Substitutions in a nanobody against Csx16

The target was the CRISPR-associated protein Csx16: MRWFITRHPGAKAWALNQSLNIDRFESHLVIDDIKPCDIVIGTLPIHLAEQVCCVGARYIHLSLTLPEHLRGRELTAHQMNQCDAKLTEYSITKIAPKER

The starting nanobody, numbered sequentially along its chain, was: EVQLVESGGGLVQAGDSLRLSCTASGRGFRPLEMAWFRQAPGKEREFVSVISLLNGRTDYADSVRGRFSISADSAKNTVYLQMNSLKPEDTAVYYCAVSNTFGSSLQRRESDYQHWGQGTQVTVSS

Predicted structure:
């Protein structure tokens, strides 16, 4: 299943324009709904992106290069297209101390 | 470590066809865009074609549009380049390149690609 998870309405509109074949759009990660081999695309904080990787799913992060005049604002879909939006896949693992 | 293995190059006559293939492998690596570049003797390496493994979109250099066709098997991390109606001007070393990044526009610059194959020679005699 291919998920797109973001709180940014412009990011959803951008994703629809990219023909990414998204099955589910959500504003919040519900980790229990994510199955191994799912693809999660979004703007998750690192600790949630790590949880996605931990269950055996793939995490693809949406990043933006914001012009200075747009920083700190909610972006429309049009403004998202003006930013250099990129998707990058990450494998995220906590560096854990040795267990007893 | 990422490894790219190209195959399918060779010596052909003008008007012939060739099919190149490239498989990307490596522990934990999943390319999002795969591309072909080429370098003729004494020239800079130039973009040939790209395909997105997320949405299947393709792009081509103007010099090959209509003659070359790029396709992919995303389950195998493999890209193919079908080269038809070959010309002596197509003589070059062809390089496979991969990126773990997908942009709003398909990526056409060498600097967009993090991993490269060693190349396969294509020679088209007149």
């Amino acid at each position: 299943m291919r998920w797109f998870i973001t709180r940014h309405p412009g990011a959803k509109a951008w994703a629809l324009n990219q023909s990414l074949n998204i099955d589910r759009f959500e504003s919040h990660l519900v980790i229990d709904d994510i199955k191994p081999c799912d693809i999660v695309i979004g703007t998750l904080p690192i600790h949630l992106a790590e949880q996605v990787c931990c269950v055996g799913a793939r995490y693809i992060h949406l990043s933006l290069t914001l012009p200075e005049h747009l920083r700190g604002r909610e972006l429309t879909a049009h403004q998202m297209n003006q930013c250099d939006a990129k998707l990058t896949e990450y494998s995220i693992t906590k560096i854990a101390p040795k267990e007893r | 470590e990422v490894q790219l293995v190209e195959s399918g190059g060779g010596l052909v006559q003008a008007g012939d066809s060739l099919r190149l293939s490239c498989t990307a492998s490596g522990r934990g690596f999943r390319p999002l865009e795969m591309a072909w570049f080429r370098q003729a003797p004494g020239k800079e390496r130039e973009f040939v074609s790209v395909i997105s493994l997320l949405n299947g979109r393709t792009d081509y250099a103007d010099s090959v549009r209509g003659r070359f066709s790029i396709s992919a098997d995303s389950a195998k991390n493999t890209v193919y380049l079908q080269m038809n109606s070959l010309k002596p001007e197509d003589t070059a070393v062809y390089y496979c390149a991969v990126s773990n990044t997908f942009g709003s526009s398909l990526q056409r610059r060498e600097s967009d690609y993090q991993h490269w194959g060693q190349g396969t020679q294509v020679t088209v005699s007149s």

Nothing here was measured experimentally; the structures and binding outcomes alike were computed predictions.

The first mutant was Leu54Phe + Thr101Ile. The binder's Leu54, in CDR2, lay against target Leu20 and made a backbone hydrogen bond to target Arg2, while its Thr101, in CDR3, rested on target Lys86. In the model, the pair appeared to leave the nanobody worse at binding. No reliable complex emerged, so neither substitution could be singled out.

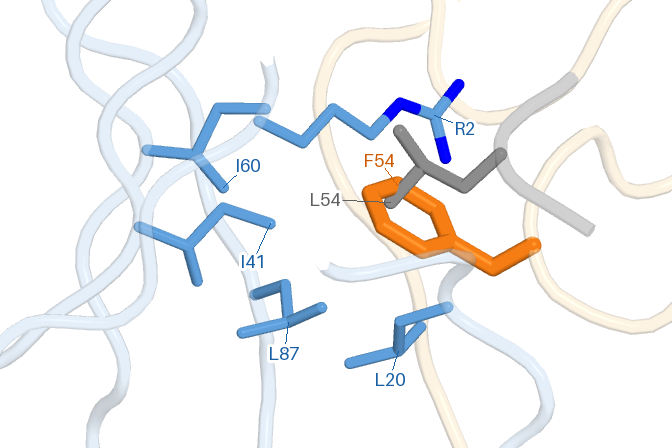
Leu54Phe, with the old side chain in gray, the new one in orange, and target residues including Arg2, Leu20 and Ile60 in blue. The close-ups each come from a single predicted structure, whose polar contacts are dashed; the description keeps to bonds found in a majority of the models.

Arg30Thr + Leu54Tyr changed the same leucine along with Arg30 in CDR1, which touched target Glu89 and the like-charged target Arg58. Binding was expected to be weaker than that of the baseline, the best design so far. The mutant's placement was uncertain. Any relief of charge repulsion may have been outweighed by putting a bulky ring at position 54.

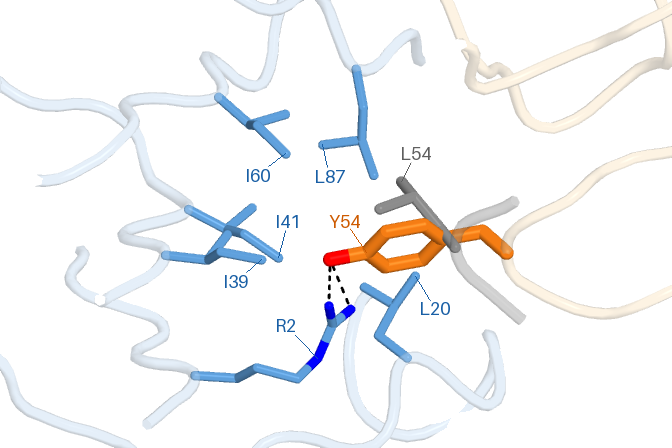
Leu54Tyr among target Arg2, Leu20, Ile60 and Leu87.

Leu32Thr + Asn100His + Phe102Trp spanned two loops. Leu32 sat on target Ile60 and Thr88, Asn100 paired backbones with target Glu89, and Phe102 nestled against target Trp14, Leu20 and Leu87, also pairing backbones with the last. This mutant was predicted to be a weaker binder than the baseline. With three interface residues changed and no dependable structure, the cause remained open.

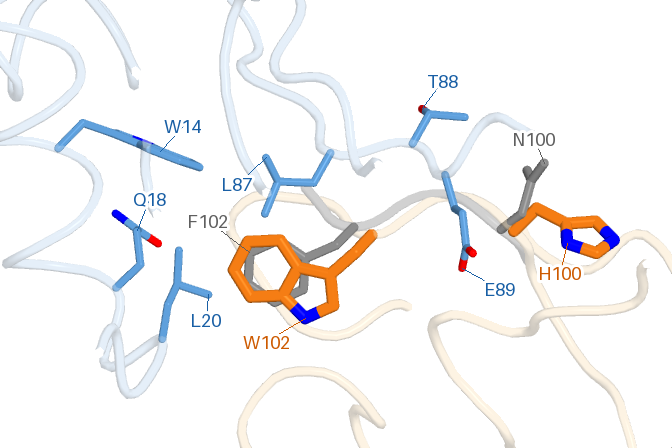
Phe102Trp and Asn100His with target Trp14, Leu20, Leu87 and Glu89.

Leu54Trp + Phe102Ser replaced both binder side chains that leaned on target Leu20. The model estimated that this diminished binding, and offered no trustworthy arrangement. Serine could hardly have covered the hydrophobic surface under the phenyl ring, and a larger ring on the neighbouring loop apparently did not compensate.

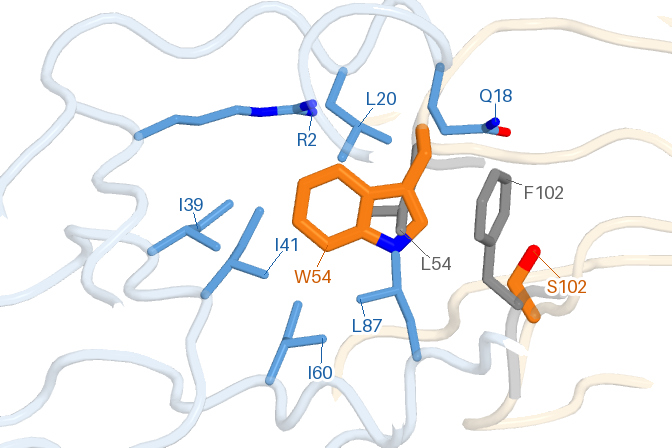
Leu54Trp and Phe102Ser with target Arg2, Gln18, Leu20 and Leu87.

Arg30Gln + Leu32Tyr stayed within CDR1, where the arginine met target Arg58 and Glu89 and the leucine met target Ile60 and Thr88. Of the baseline and this mutant, the better predicted binder was the baseline. The new contacts could not be read reliably, though tyrosine may have fitted less well against target Ile60 than a compact aliphatic group.

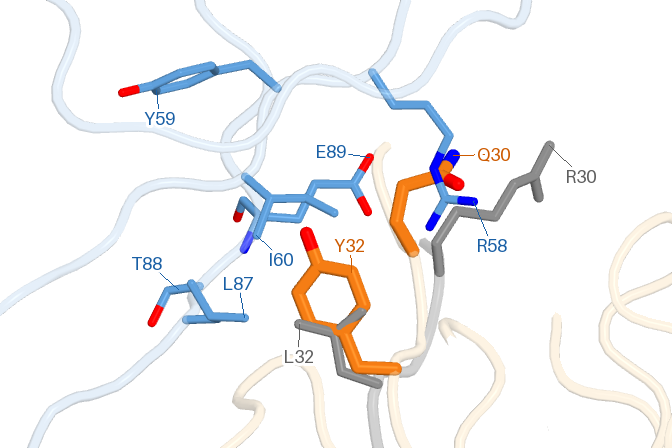
Leu32Tyr and Arg30Gln beside target Arg58, Ile60, Thr88 and Glu89.

Leu54His + Gly103Arg + Ser104Asp altered the leucine on target Leu20, a glycine that grazed target Ala85 and Lys86, and a serine hydrogen-bonded to target Trp14. By the model's reckoning, the mutant bound more weakly than the baseline. Its binding mode was unresolved. A polar ring on a hydrophobic patch and new charges in CDR3 were both plausible costs.

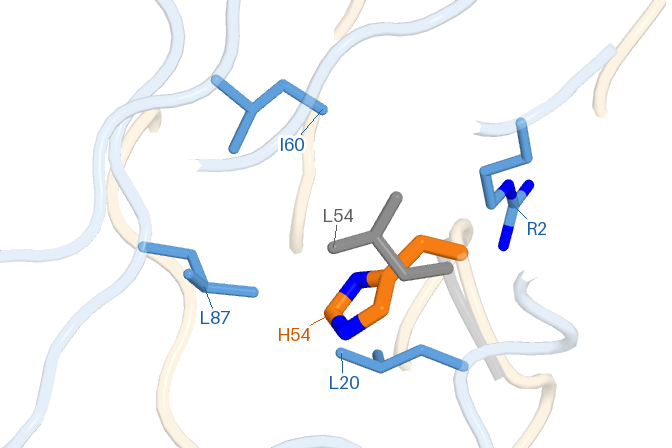
Leu54His, laid onto the baseline's pose, with target Arg2, Leu20, Ile60 and Leu87.

Arg30His + Ser52Gly exchanged the arginine next to target Arg58 and Glu89, plus a CDR2 serine with no persistent target contact. In the model, these substitutions appeared to make the nanobody better at binding, and it became the baseline. His30 lay against target Arg58 and hydrogen-bonded to it. A mostly neutral histidine could accept a bond from arginine without repelling it, although Gly52 might also have helped by altering its loop.

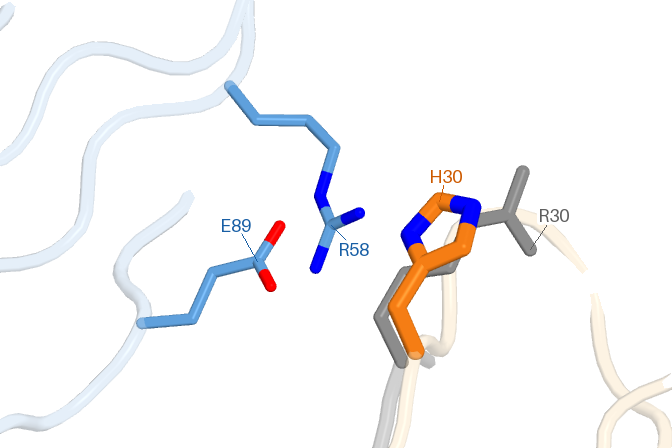
Arg30His beside target Arg58 and Glu89.

Arg57Leu + Asn100Tyr + Thr101Ile was made on that background. Here Arg57 touched target Gln18 and bonded to the backbone of target Asn17, Asn100 paired with target Glu89, and Thr101 rested on target Lys86 while hydrogen-bonding to target Thr88. Binding was expected to fall below the baseline's. Leu57 had no lasting contact, Tyr100 lost the backbone pairing, and Ile101 kept only the packing on Lys86; binder Ser104 also stopped packing against target Asn81. The lost hydrogen bonds along the target strand probably contributed.

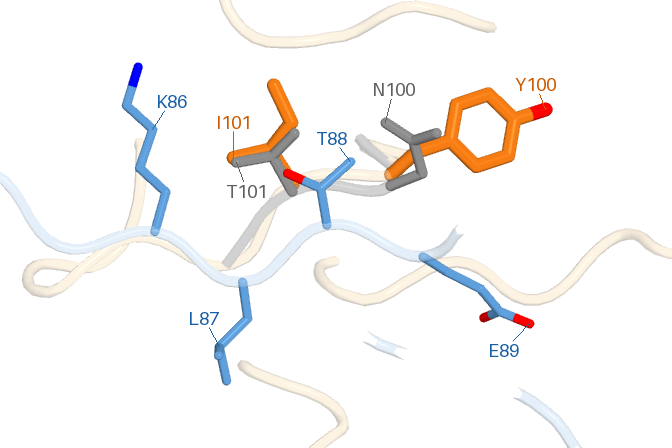
Thr101Ile and Asn100Tyr along target Lys86, Leu87, Thr88 and Glu89.

Leu32Phe + Arg57Ser + Asn100Arg replaced the binder's partners for target Ile60, for Asn17 and Gln18, and for Glu89, respectively. The mutant was predicted to be a far weaker binder than the baseline and could not be placed with confidence. Larger side chains at 32 and 100 may have kept the loops from settling onto the target's strands.

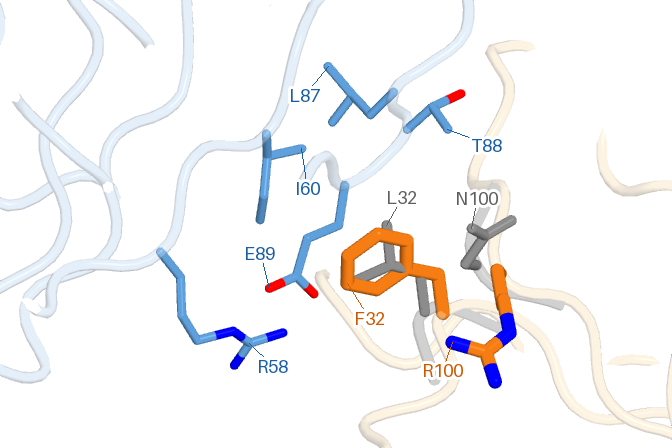
Leu32Phe and Asn100Arg near target Arg58, Ile60 and Glu89.

Asn100His + Thr101Trp + Gly103Gln changed the residues facing target Glu89, Thr88 and Lys86, and the glycine that brushed target Gln18, Ala85 and Lys86. The model estimated that the combination reduced binding. His100 kept the backbone bond, Trp101 lay on target Lys86 and Thr88, Gln103 reached that same lysine, and His30 gained a backbone bond to target Arg58. However, Phe102 left target Leu20, and Ser104 lost hydrogen bonds to target Trp14 and Asn81. Tryptophan also gave up threonine's bond to target Thr88, a possible cost shared with the earlier isoleucine.

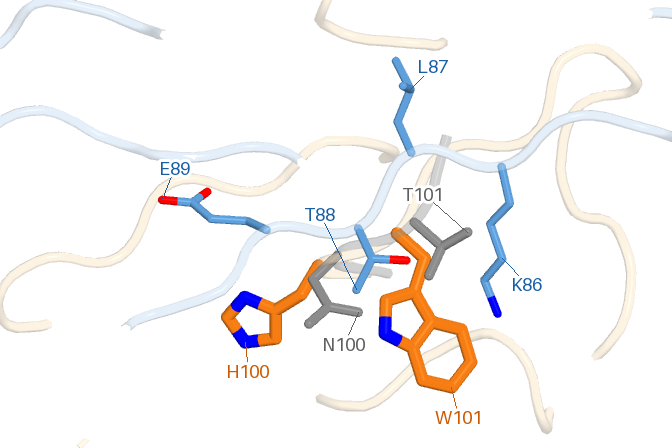
Thr101Trp and Asn100His against target Lys86 through Glu89.

His30Arg + Gly103Ser + Gln114Glu reverted the histidine bonded to target Arg58, and changed the lightly touching glycine and a CDR3 glutamine without stable contacts. Between mutant and baseline, neither was clearly the better predicted binder, so the baseline stayed. Arg30 again sat near target Arg58 but formed a salt bridge with target Glu89, perhaps offsetting the repulsion. Ser103 skimmed target Asp84 and Ala85, and Glu114 stayed unengaged. Binder Phe102 and Ser104 lost the same contacts as in the preceding mutant, suggesting that those losses alone need not be costly.

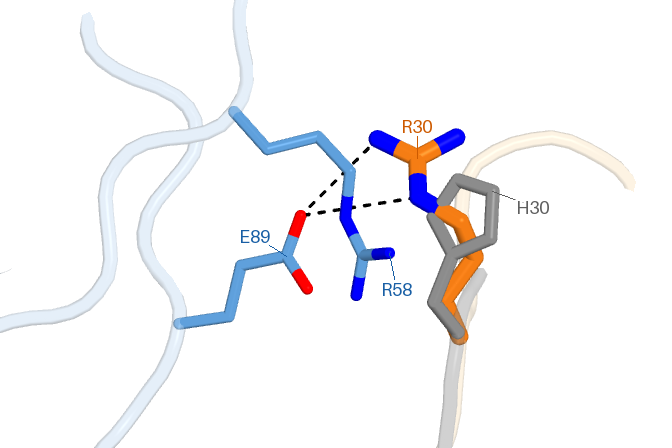
His30Arg with target Arg58 and Glu89.

Leu32Tyr + Asn100Tyr + Ser104Met involved the residues on target Ile60 and Glu89, and a serine that hydrogen-bonded to target Trp14, Asn81 and the backbone of Ala85. By the model's reckoning, this was a much weaker binder than the baseline. No convincing complex formed. All three side chains grew, so crowding was a reasonable guess.

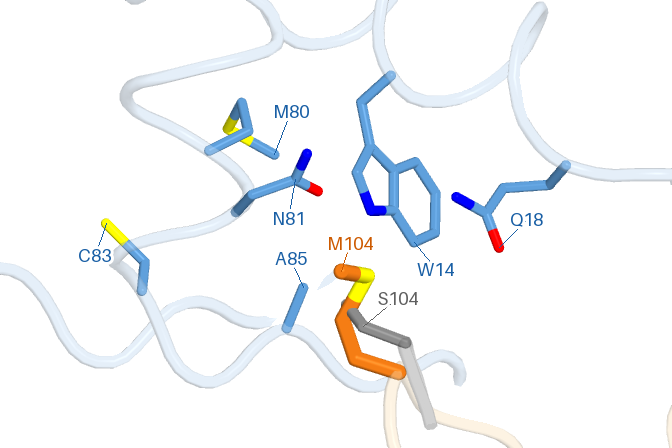
Ser104Met among target Trp14, Gln18, Asn81 and Ala85.

Leu53Met + Gly103Ser + Ser104Ala changed that same serine, the glycine beside it, and a CDR2 leucine that made no regular target contact. In the model, the nanobody appeared to bind better, and all three substitutions were carried forward. Met53 remained unengaged, Ser103 just reached target Ala85, and Ala104 only grazed target Trp14, Gln18 and Ala85. Binder Leu54 gained packing on target Ile60, while Asn55 lost its packing on target Ser19. These contacts did not readily explain the gain, but Ser104's hydrogen bonds were evidently dispensable.

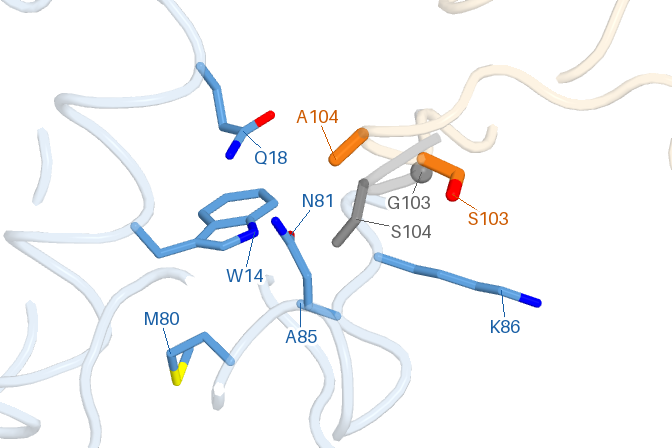
Ser104Ala and Gly103Ser near target Trp14, Gln18, Asn81 and Ala85.

Leu54Glu + Asn100Ala + Thr101Leu + Phe102Ile altered the leucine now on target Leu20 and Ile60, together with the CDR3 stretch running along target Lys86 to Glu89. Binding was expected to be far weaker than the baseline's, and the geometry was unreliable. Burying a carboxylate among hydrophobic residues was a likely penalty, as was removing the ring at 102.

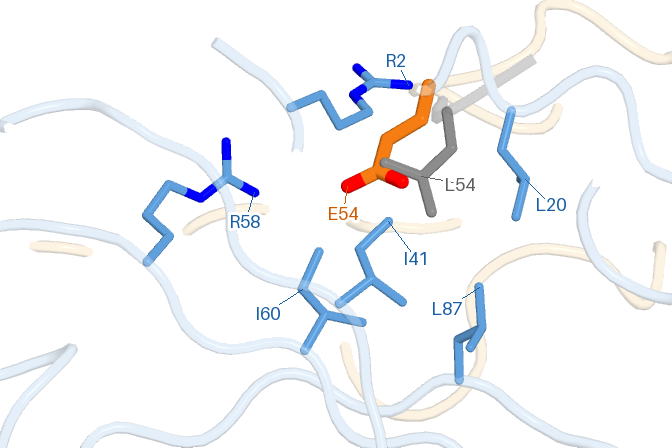
Leu54Glu, superposed on the baseline's pose, with target Arg2, Leu20, Ile60 and Leu87.

In Asn55Arg + Asn100Phe + Phe102Val + Ser103Gly, the outgoing asparagines had bonded to the backbones of target Gln18 and Glu89, the phenylalanine had covered target Leu20 and Leu87, and the serine had skimmed target Ala85. The mutant was predicted to be a far weaker binder than the baseline. There was no dependable structure to inspect, but valine may have been too short to fill the ring's place.

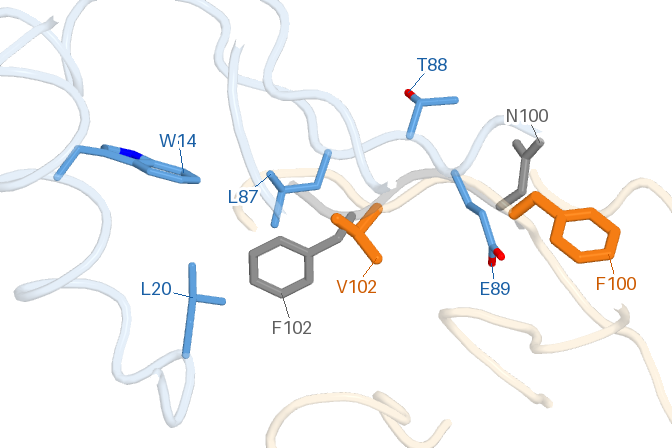
Phe102Val and Asn100Phe with target Trp14, Leu20, Leu87 and Glu89.

Leu54Ala + Thr101Arg + Phe102Leu changed both residues on target Leu20 and the threonine contacting target Lys86 and Thr88. The model estimated that binding dropped sharply, leaving the nanobody's position uncertain. Smaller side chains probably left the hydrophobic patch underfilled, and arginine would have brought a positive charge close to target Lys86.

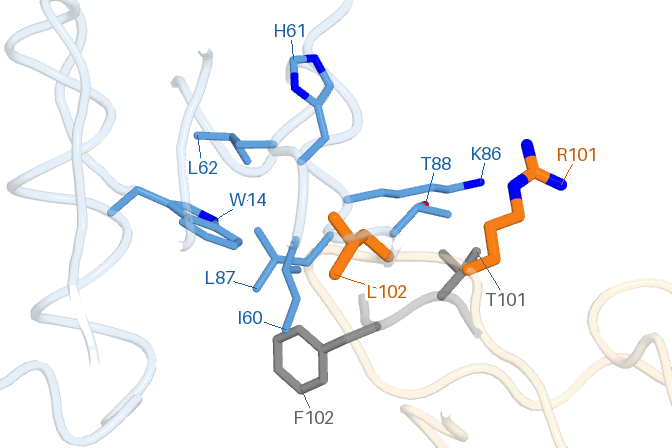
Phe102Leu and Thr101Arg, laid onto the baseline's pose, with target Trp14, Lys86, Leu87 and Thr88.

Asn55Met + Asn100Lys replaced the asparagines bonded to the main chain of target Gln18 and Glu89. Of the two designs, the baseline was the better predicted binder by a wide margin. New contacts could not be assigned. Methionine lacked the amide needed for the Gln18 bond, and a long lysine may have disturbed the backbone pairing.

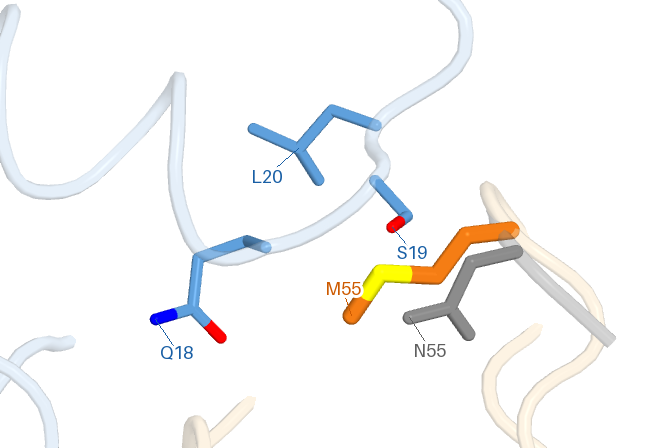
Asn55Met beside target Gln18, Ser19 and Leu20.

Arg57Lys + Ser99Thr + Asn100Ala + Phe102Trp changed an arginine that by now only brushed target Gln18, a serine without steady contacts, the asparagine paired with target Glu89, and the ring on target Leu20 and Leu87. By the model's reckoning, the mutant was a stronger binder than the baseline, which it replaced. Trp102 spread across target Trp14, Gln18, Leu20 and Leu87, and both it and Ala100 kept their backbone bonds. Lys57 and Thr99 made no lasting contact. His30 gained a hydrogen bond to target Glu89, and Leu54 shifted from target Ile60 to Leu87. The broader indole plausibly filled the patch better, but it had also appeared in a losing mutant with Leu32Thr + Asn100His, so it was no guarantee on its own.

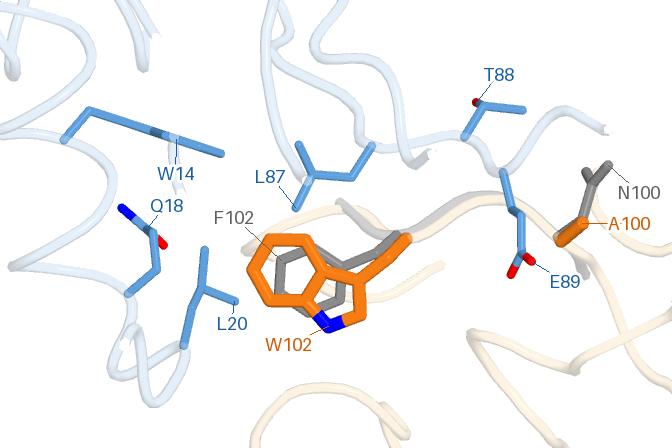
Phe102Trp and Asn100Ala with target Trp14, Gln18, Leu20, Leu87 and Glu89.

That mutant was the best overall and was predicted to bind far better than the starting nanobody, with a confidently modelled interface. It carried Arg30His + Ser52Gly + Leu53Met + Arg57Lys + Ser99Thr + Asn100Ala + Phe102Trp + Gly103Ser + Ser104Ala.

Its sequence was: EVQLVESGGGLVQAGDSLRLSCTASGRGFHPLEMAWFRQAPGKEREFVSVIGMLNGKTDYADSVRGRFSISADSAKNTVYLQMNSLKPEDTAVYYCAVTATWSASLQRRESDYQHWGQGTQVTVSS

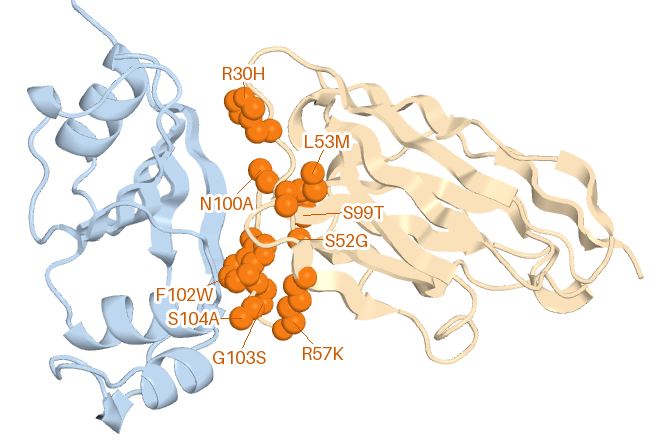
The whole final complex, with the target in pale blue, the binder in pale orange, and side chains that differ from the start as orange spheres.

The predictions favored a binder whose CDR3 paired its backbone at positions 100 and 102 with target Glu89 and Leu87. Position 102 suited a large aromatic group over target Trp14, Leu20 and Leu87, and position 100 a small residue, alanine or asparagine. Between them, threonine could both rest on target Lys86 and bond to Thr88. Around this core, the favored designs kept Leu32 on target Ile60, Leu54 on target Leu20 with its backbone bonded to Arg2, and Asn55 bonded to the backbone of target Gln18. Histidine at 30 could engage both target Arg58 and Glu89, although a mutant restoring arginine did about as well as its baseline.

The predictions disfavored mutants that replaced Leu32, Leu54, Asn55 or Thr101, removed the ring at 102, or put bulky or charged groups at 100, 103 or 104. Because every mutant combined substitutions, these preferences were inferred from recurring patterns, and none was established for a single position in isolation.